Our starting design is a nanobody that sits against the helices, strand and loops in the C-terminal half of its target, a STAS domain-containing protein from Planctomycetaceae. Every structure and binding effect here is a computed prediction, with nothing measured at the bench.

Here is the target: MIQMTNNTKSIELTHQNGITILTPMGDTLSYRDIDVQREGMDINQQLKTAGTQVIIVDMSRSNYFGSLMIGVINSFGQTVKQRNGQMFLCGASDEMQSVLKIMKLESLWPHFPKLADALKVAKAWKADPK

And here is the starting nanobody: QVQLQESGGGLVQPGGSLRLSCAASGYITGIKSSNWVRQAPGEGREWVSGIRASDGDTYYADSVKGRFTIARDNVKNTLYLLMDSLKSDDTAVYYCARVAKEPGGPGYIWYWGQGTQVTVSS

Backbone model:
């Protein structure tokens, strides 16, 4: 078995203004499928355990996303959706924005070009009194 | 399926004003928020303004704050964007977006309009 070292997560999880931000890092086509799937499952478990309702996926740190990573990102959205939450997307390339439009994902996961704009919408969404 | 249709766009000189309207083709229940989003040529969508259904609070992008006013008419089920002091940078296709509870499921659906062109010519 070839020894493989993977000390860098393919998706970073951070927080800003009380909003969870997930950032796919680097060239997502270079990641091994099993590593991406494992990270996706781990992140979804963290979202469930924390009861997270609002997330932003920042797509600005990669130029292109393969179908596996798009599916993992969609699974994050589905996880928060089950709690009446919302996922926002930001920073996608022009090519990826076209893909999101063709897949009609903008009805579920709206995209804004800058993280700052996504944060404003997410904060307004989260502040809704219950 | 609900469809949203914007109107009121057009050509205007810098410093001018326009009022955009957004009408829905059907009834939308469980509205959480209503929004305006714009897209300039060759750019991605930029969120402009939103109004929260529960309390009527309004939110604005810094680029339009103080110049644009979002409003709605609950009787006509119509969303408005009043735009004053228009600049060339405001040239874009403007879309309305209404966020509502997804029928029969958890979570929310974003209903997007078809867009109306605003052109601010120097």
């Amino acid at each position: 078995m070839i020894q493989m070292t993977n000390n860098t997560k393919s998706i970073e999880l951070t927080h800003q203004n009380g909003i969870t931000i997930l950032t796919p890092m680097g060239d997502t086509l270079s990641y091994r499928d099993i590593d991406v799937q494992r990270e996706g499952m781990d992140i979804n478990q963290q979202l469930k355990t924390a009861g997270t309702q609002v997330i932003i996926v920042d797509m600005s740190r990669s130029n292109y996303f393969g179908s596996l990573m798009i599916g993992v990102i969609n699974s994050f959205g589905q996880t928060v959706k089950q709690r009446n939450g919302q996922m926002f997307l930001c920073g996608a390339s022009d090519e990826m924005q076209s893909v999101l439009k063709i897949m009609k994902l903008e009805s579920l996961w709206p995209h804004f070009p800058k993280l700052a704009d996504a944060l404003k919408v997410a904060k307004a969404w989260k502040a809704d009194p219950k | 399926q609900v469809q949203l249709q914007e109107s009121g766009g057009g050509l205007v000189q810098p410093g001018g004003s326009l009022r955009l309207s957004c009408a829905a083709s059907g009834y939308i229940t469980g509205i959480k928020s209503s929004n305006w989003v714009r897209q300039a040529p060759g750019e991605g969508r930029e969120w402009v303004s939103g109004i929260r259904a529960s309390d009527g609070d309004t939110y604005y992008a810094d680029s339009v704050k103080g110049r644009f006013t979002i409003a709605r008419d609950n009787v006509k089920n119509t969303l408005y964007l009043l735009m004053d002091s228009l600049k060339s940078d405001d040239t874009a296709v403007y879309y309305c977006a209404r966020v509502a509870k997804e029928p029969g499921g958890p979570g929310y659906i974003w209903y997007w309009g078809q867009g109306t062109q605003v052109t601010v010519s120097s």

Numbering runs sequentially along each chain, without an antibody scheme. The binder's CDR3 loop reaches from target Lys81 and Asn84 across to Phe88 and Ser107. CDR1 and CDR2 meet the target from Ala124 to Asp128, while framework Trp47 rests on target Phe112, Lys120 and Val121. This is our first working design, and each candidate is built from, and compared with, the working design of the moment.

The predicted outcome of Lys32Phe with Trp110Pro is a large loss of engagement. In CDR1, Lys32 lies on target Trp125 and pairs with Asp128. In CDR3, Trp110 covers a patch including target Phe88 and Pro110, and its backbone hydrogen-bonds to that of Ser107. The candidate has no reliable pose. Proline lacks both the broad ring and a backbone NH, and phenylalanine lacks the charge, so either could be responsible.

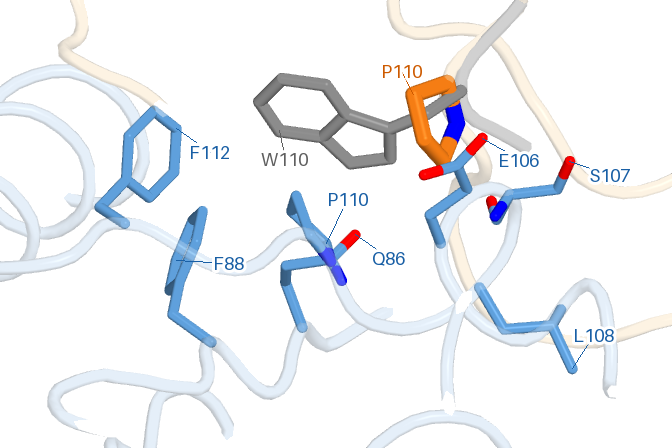
Trp110Pro is overlaid on the earlier pose near target Gln86, Phe88 and Ser107, with the old side chain gray, the new one orange and target residues blue. Each close-up shows one of several predicted models, with close polar atoms joined by dashes; the description keeps to bonds found in a majority of the models.

The CDR2 mutation Arg52Leu greatly weakens predicted binding. Arginine hydrogen-bonds to the backbone of target Ala124 and lies against Ala127 and Asp128. With leucine, the binder cannot be placed with confidence, which suggests that this site needs arginine's reach and polar tip.

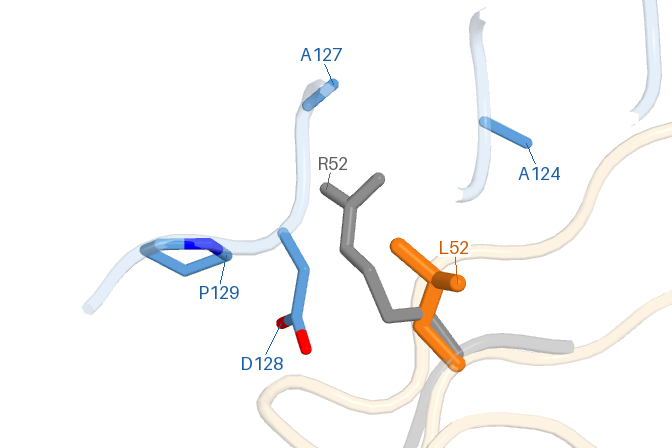
Arg52Leu is overlaid on the earlier pose beside target Ala124, Ala127 and Asp128.

Per the model, Asp55Trp with Tyr108Asn probably impairs recognition severely. Asp55 in CDR2 has no lasting contact, whereas Tyr108 in CDR3 rests on target Asn84 and Trp125. No dependable pose emerges. Losing the ring is a plausible cause, though the new tryptophan may contribute.

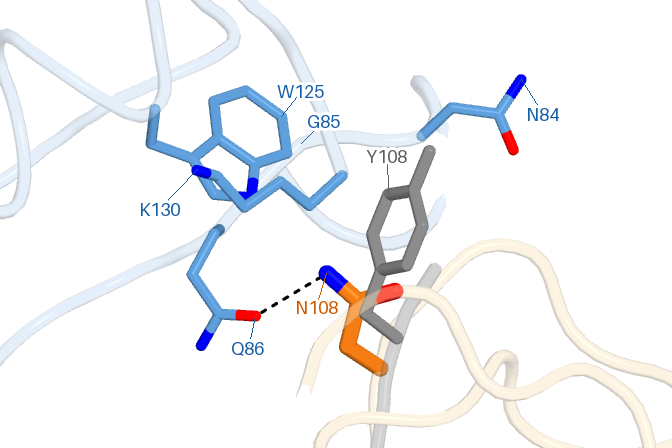
Tyr108Asn is shown with target Asn84, Gln86 and Trp125.

For Gly107Asn in CDR3, the computed outcome is a large loss. Glycine's backbone hydrogen-bonds to target Lys81 and Asn84, and the candidate finds no convincing placement. A side chain may disturb the loop shape that allows this close approach.

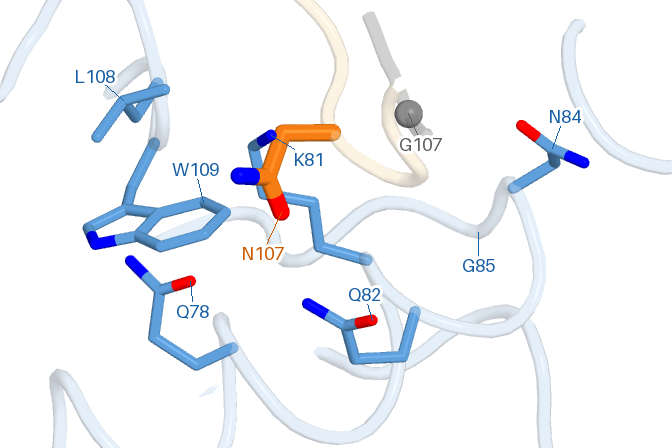
Gly107Asn is overlaid on the earlier pose near target Lys81, Gln82 and Asn84.

In CDR2 and CDR3, Ser54Tyr and Trp110His sharply weaken modelled binding. Ser54 hydrogen-bonds to target Asp128, and Trp110 to Gln86. Tyrosine may crowd the first site and histidine may underfill the second, but without a trustworthy pose or separate tests, we cannot tell.

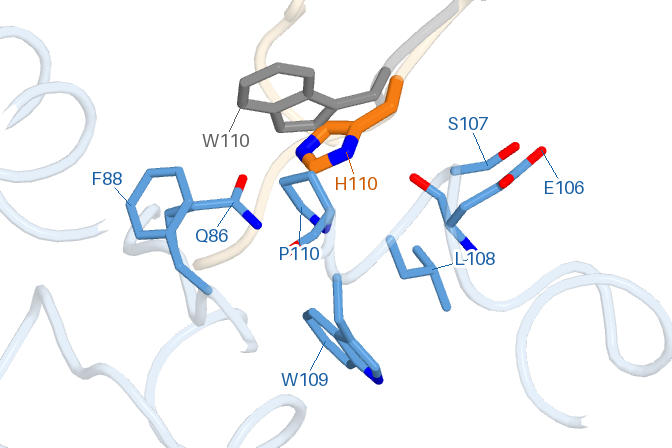
Trp110His is overlaid on the earlier pose near target Gln86, Phe88 and Pro110.

According to the model, Glu102Asp in CDR3 probably enhances recognition. Both acids form a salt bridge with target Lys81, and binder Trp110 loses its packing against Gln86, so the contacts do not explain the gain. Perhaps the shorter side chain gives up less freedom on pairing. Asp102 enters the working design.

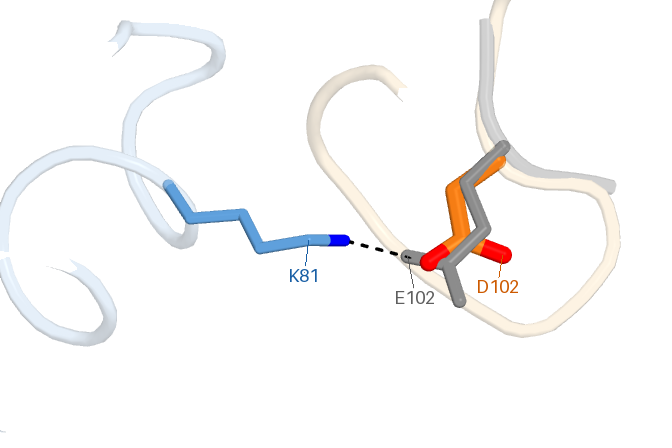
Glu102Asp is shown beside target Lys81.

The expected result of Tyr59Phe with Ile109Gln is a loss of engagement. In CDR2, Phe59 still rests on target Ala124. In CDR3, Ile109 grazes target Ser107 and Leu108, while glutamine holds no stable contact. Elsewhere, binder Arg45 loses its salt bridge to Glu106, and binder Ser54 and Trp110 lose their hydrogen bonds to Asp128 and Ser107, respectively. The cost may therefore be spread across the interface.

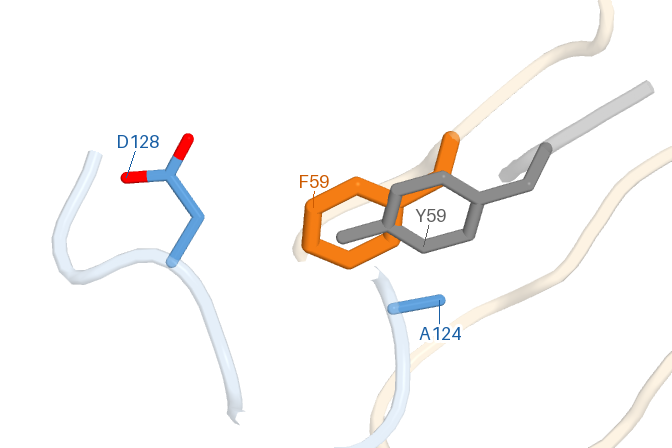
Tyr59Phe is shown with target Ala124 and Asp128.

The CDR3 pair Pro106Phe and Tyr108Phe weakens predicted binding. Position 106 keeps its contacts with target Lys81 and Gln82, as does 108 with Asn84 and Trp125. Binder Trp110 regains packing on Gln86, but Ser54 loses its bond to target Asp128. That loss may matter, since the local contacts offer no explanation.

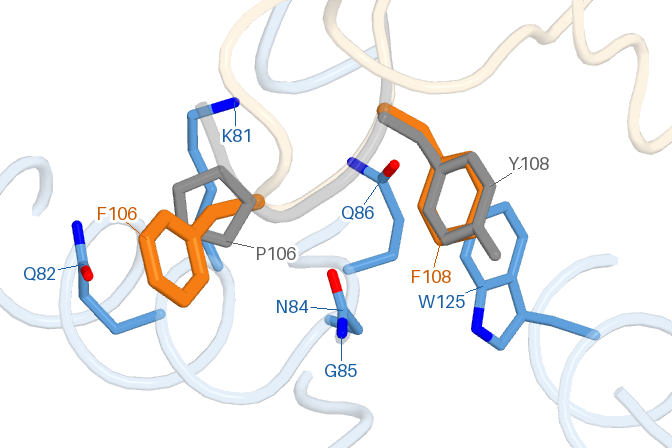
Pro106Phe and Tyr108Phe are shown with target Lys81, Gln82, Asn84 and Trp125.

In the model, Tyr108Lys probably impairs recognition badly. A flexible, charged chain replaces the ring against target Asn84 and Trp125, and the pose becomes uncertain. Since phenylalanine preserves those contacts and the asparagine candidate also loses its pose, an aromatic ring seems important here.

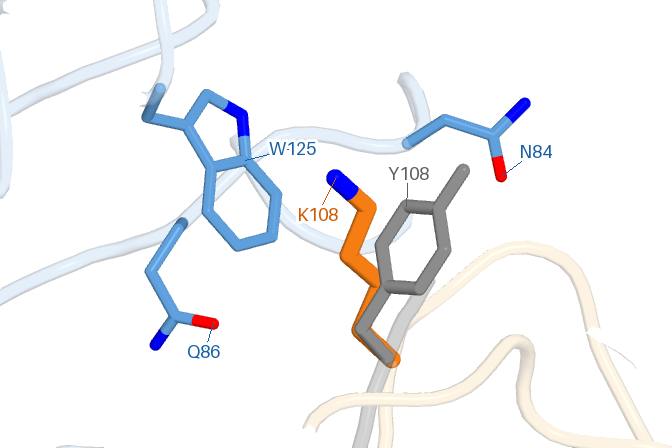
Tyr108Lys is overlaid on the earlier pose near target Asn84, Gln86 and Trp125.

The computed outcome of Lys32Arg with Ser33Leu in CDR1 is an improvement. Arg32 gives up lysine's salt bridge to target Asp128, but stays against Trp125 and hydrogen-bonds to its backbone. Where serine has no regular partner, Leu33 nestles against target Ala124 and Trp125, a good chemical match for a nonpolar side chain. Binder Trp110 also recovers its packing on Gln86. Either mutation could supply the gain, and we carry both forward.

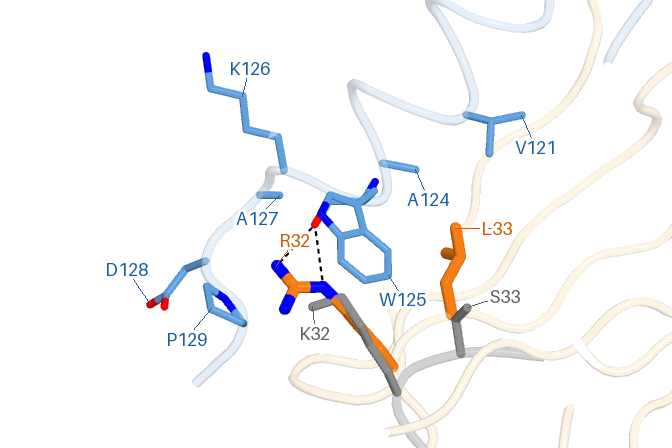
Lys32Arg and Ser33Leu are shown with target Ala124, Trp125 and Asp128.

In CDR3, Lys101Arg and Asp102Gln leave predicted binding about as it is. Arg101 keeps the hydrogen bond to target Asn84, and Gln102 replaces the salt bridge to Lys81 with a hydrogen bond. Binder Gly107 loses its backbone bond to that lysine. A neutral polar partner for Lys81 appears tolerable in this pairing, but the working design stays unchanged.

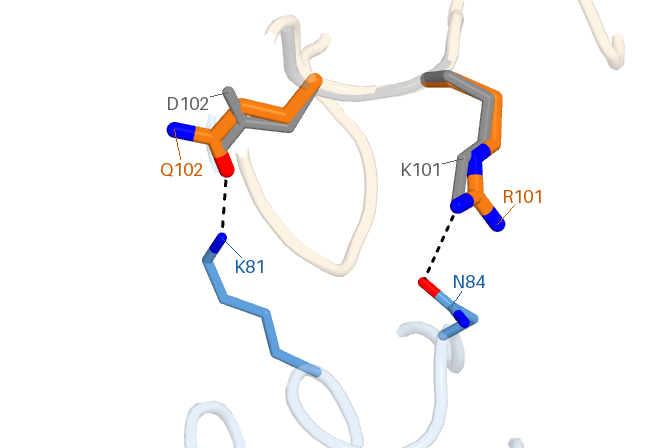
Lys101Arg and Asp102Gln are shown with target Lys81 and Asn84.

Per the model, Arg32Tyr with Leu33Ser probably impairs recognition by a wide margin. Tyr32 retains both interactions with target Trp125 and also touches Asp128. Ser33 gives up leucine's packing on Ala124 and Trp125, and binder Arg52 slips off Ala127. This points toward Leu33 as valuable, although removing arginine's charge could also count.

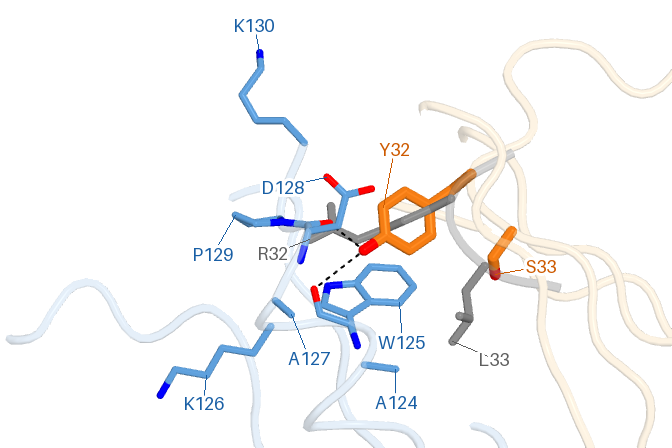
Arg32Tyr and Leu33Ser are shown with target Ala124, Trp125, Ala127 and Asp128.

For Val99Ala with Ile109Lys in CDR3, the predicted outcome is better engagement. The smaller Ala99 still touches target Trp125, and Lys109 lies against Ser107, which isoleucine only brushes. Binder Lys101 loses its bond to Asn84, but the framework gains contacts: Val37 with target Phe112, Arg45 with Pro113, and the Trp47 backbone with Asp117. The binder may be settling more closely, though neither mutation can take sole credit. Both join the working design.

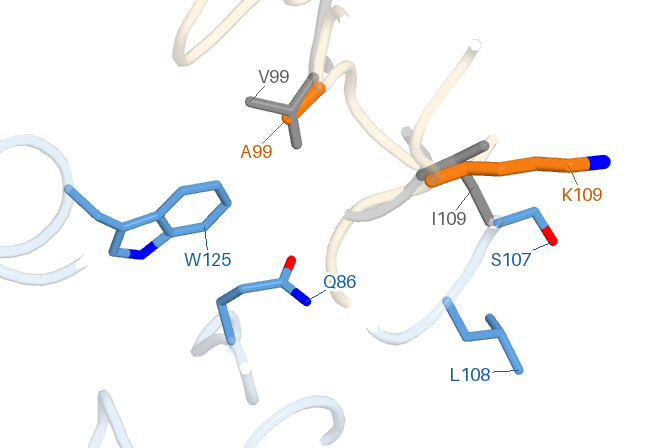
Val99Ala and Ile109Lys are shown with target Ser107, Leu108 and Trp125.

The CDR3 mutation Gly107Tyr weakens modelled binding. Tyrosine leans on target Lys81, but glycine's backbone bond to Asn84 disappears. Binder Asp102 and Pro106 lose their polar links to Lys81, and Ala99 leaves Trp125. As with asparagine, a side chain here seems to upset the loop's fit.

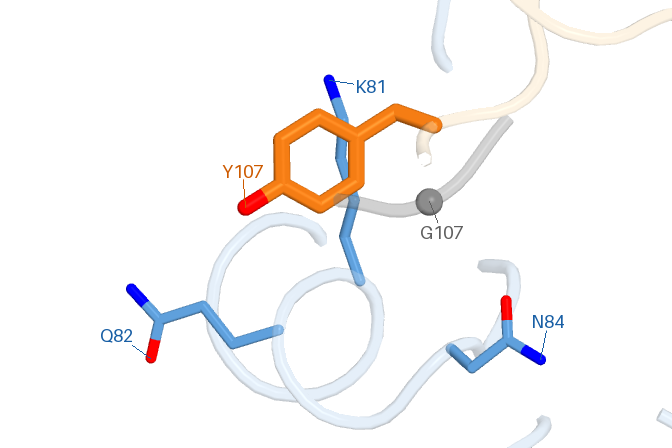
Gly107Tyr is shown with target Lys81, Gln82 and Asn84.

By the model's account, Ser54Lys with Trp110Gln probably impairs recognition severely. Ser54 bonds to target Asp128, while Trp110 now spans Gln86, Phe88, Ser107, Pro110 and Trp125. The candidate has no reliable pose. Glutamine is unlikely to cover so broad a surface, and lysine may fit poorly despite the nearby acid.

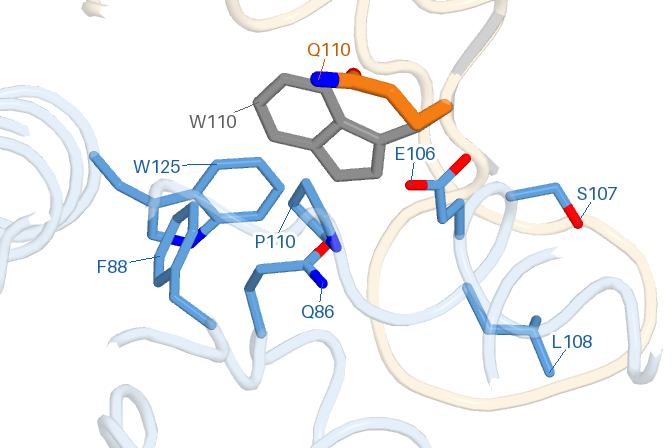
Trp110Gln is overlaid on the earlier pose near target Gln86, Phe88, Pro110 and Trp125.

The best design overall carries Lys32Arg, Ser33Leu, Val99Ala, Glu102Asp and Ile109Lys. Its interface is modelled with confidence, and its predicted binding is far better than the start's.

Here is its sequence: QVQLQESGGGLVQPGGSLRLSCAASGYITGIRLSNWVRQAPGEGREWVSGIRASDGDTYYADSVKGRFTIARDNVKNTLYLLMDSLKSDDTAVYYCARAAKDPGGPGYKWYWGQGTQVTVSS

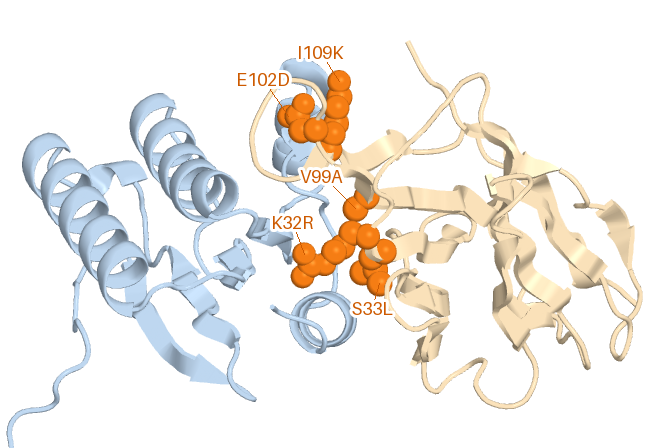
The final complex shows the target in pale blue and the binder in pale orange, with side chains that differ from the start as orange spheres.

So what does this target want? Around target Ala124 to Asp128, the predictions favor nonpolar packing edged with hydrogen bonds: binder Leu33 together with Arg32, the long polar Arg52, a small Ser54 and an aromatic ring at 108. Near target Lys81 and Asn84, they favor glycine at binder position 107, and aspartate over glutamate at 102. Across target Phe88, Ser107 and Phe112, they favor broad coverage from binder Trp110 and the framework around Trp47, accompanied by the Ala99 and Lys109 pair.

The predictions argue against leucine at binder position 52, a side chain at 107 and losing the ring at 108. They also discourage replacing Trp110, though every such candidate carries a second mutation.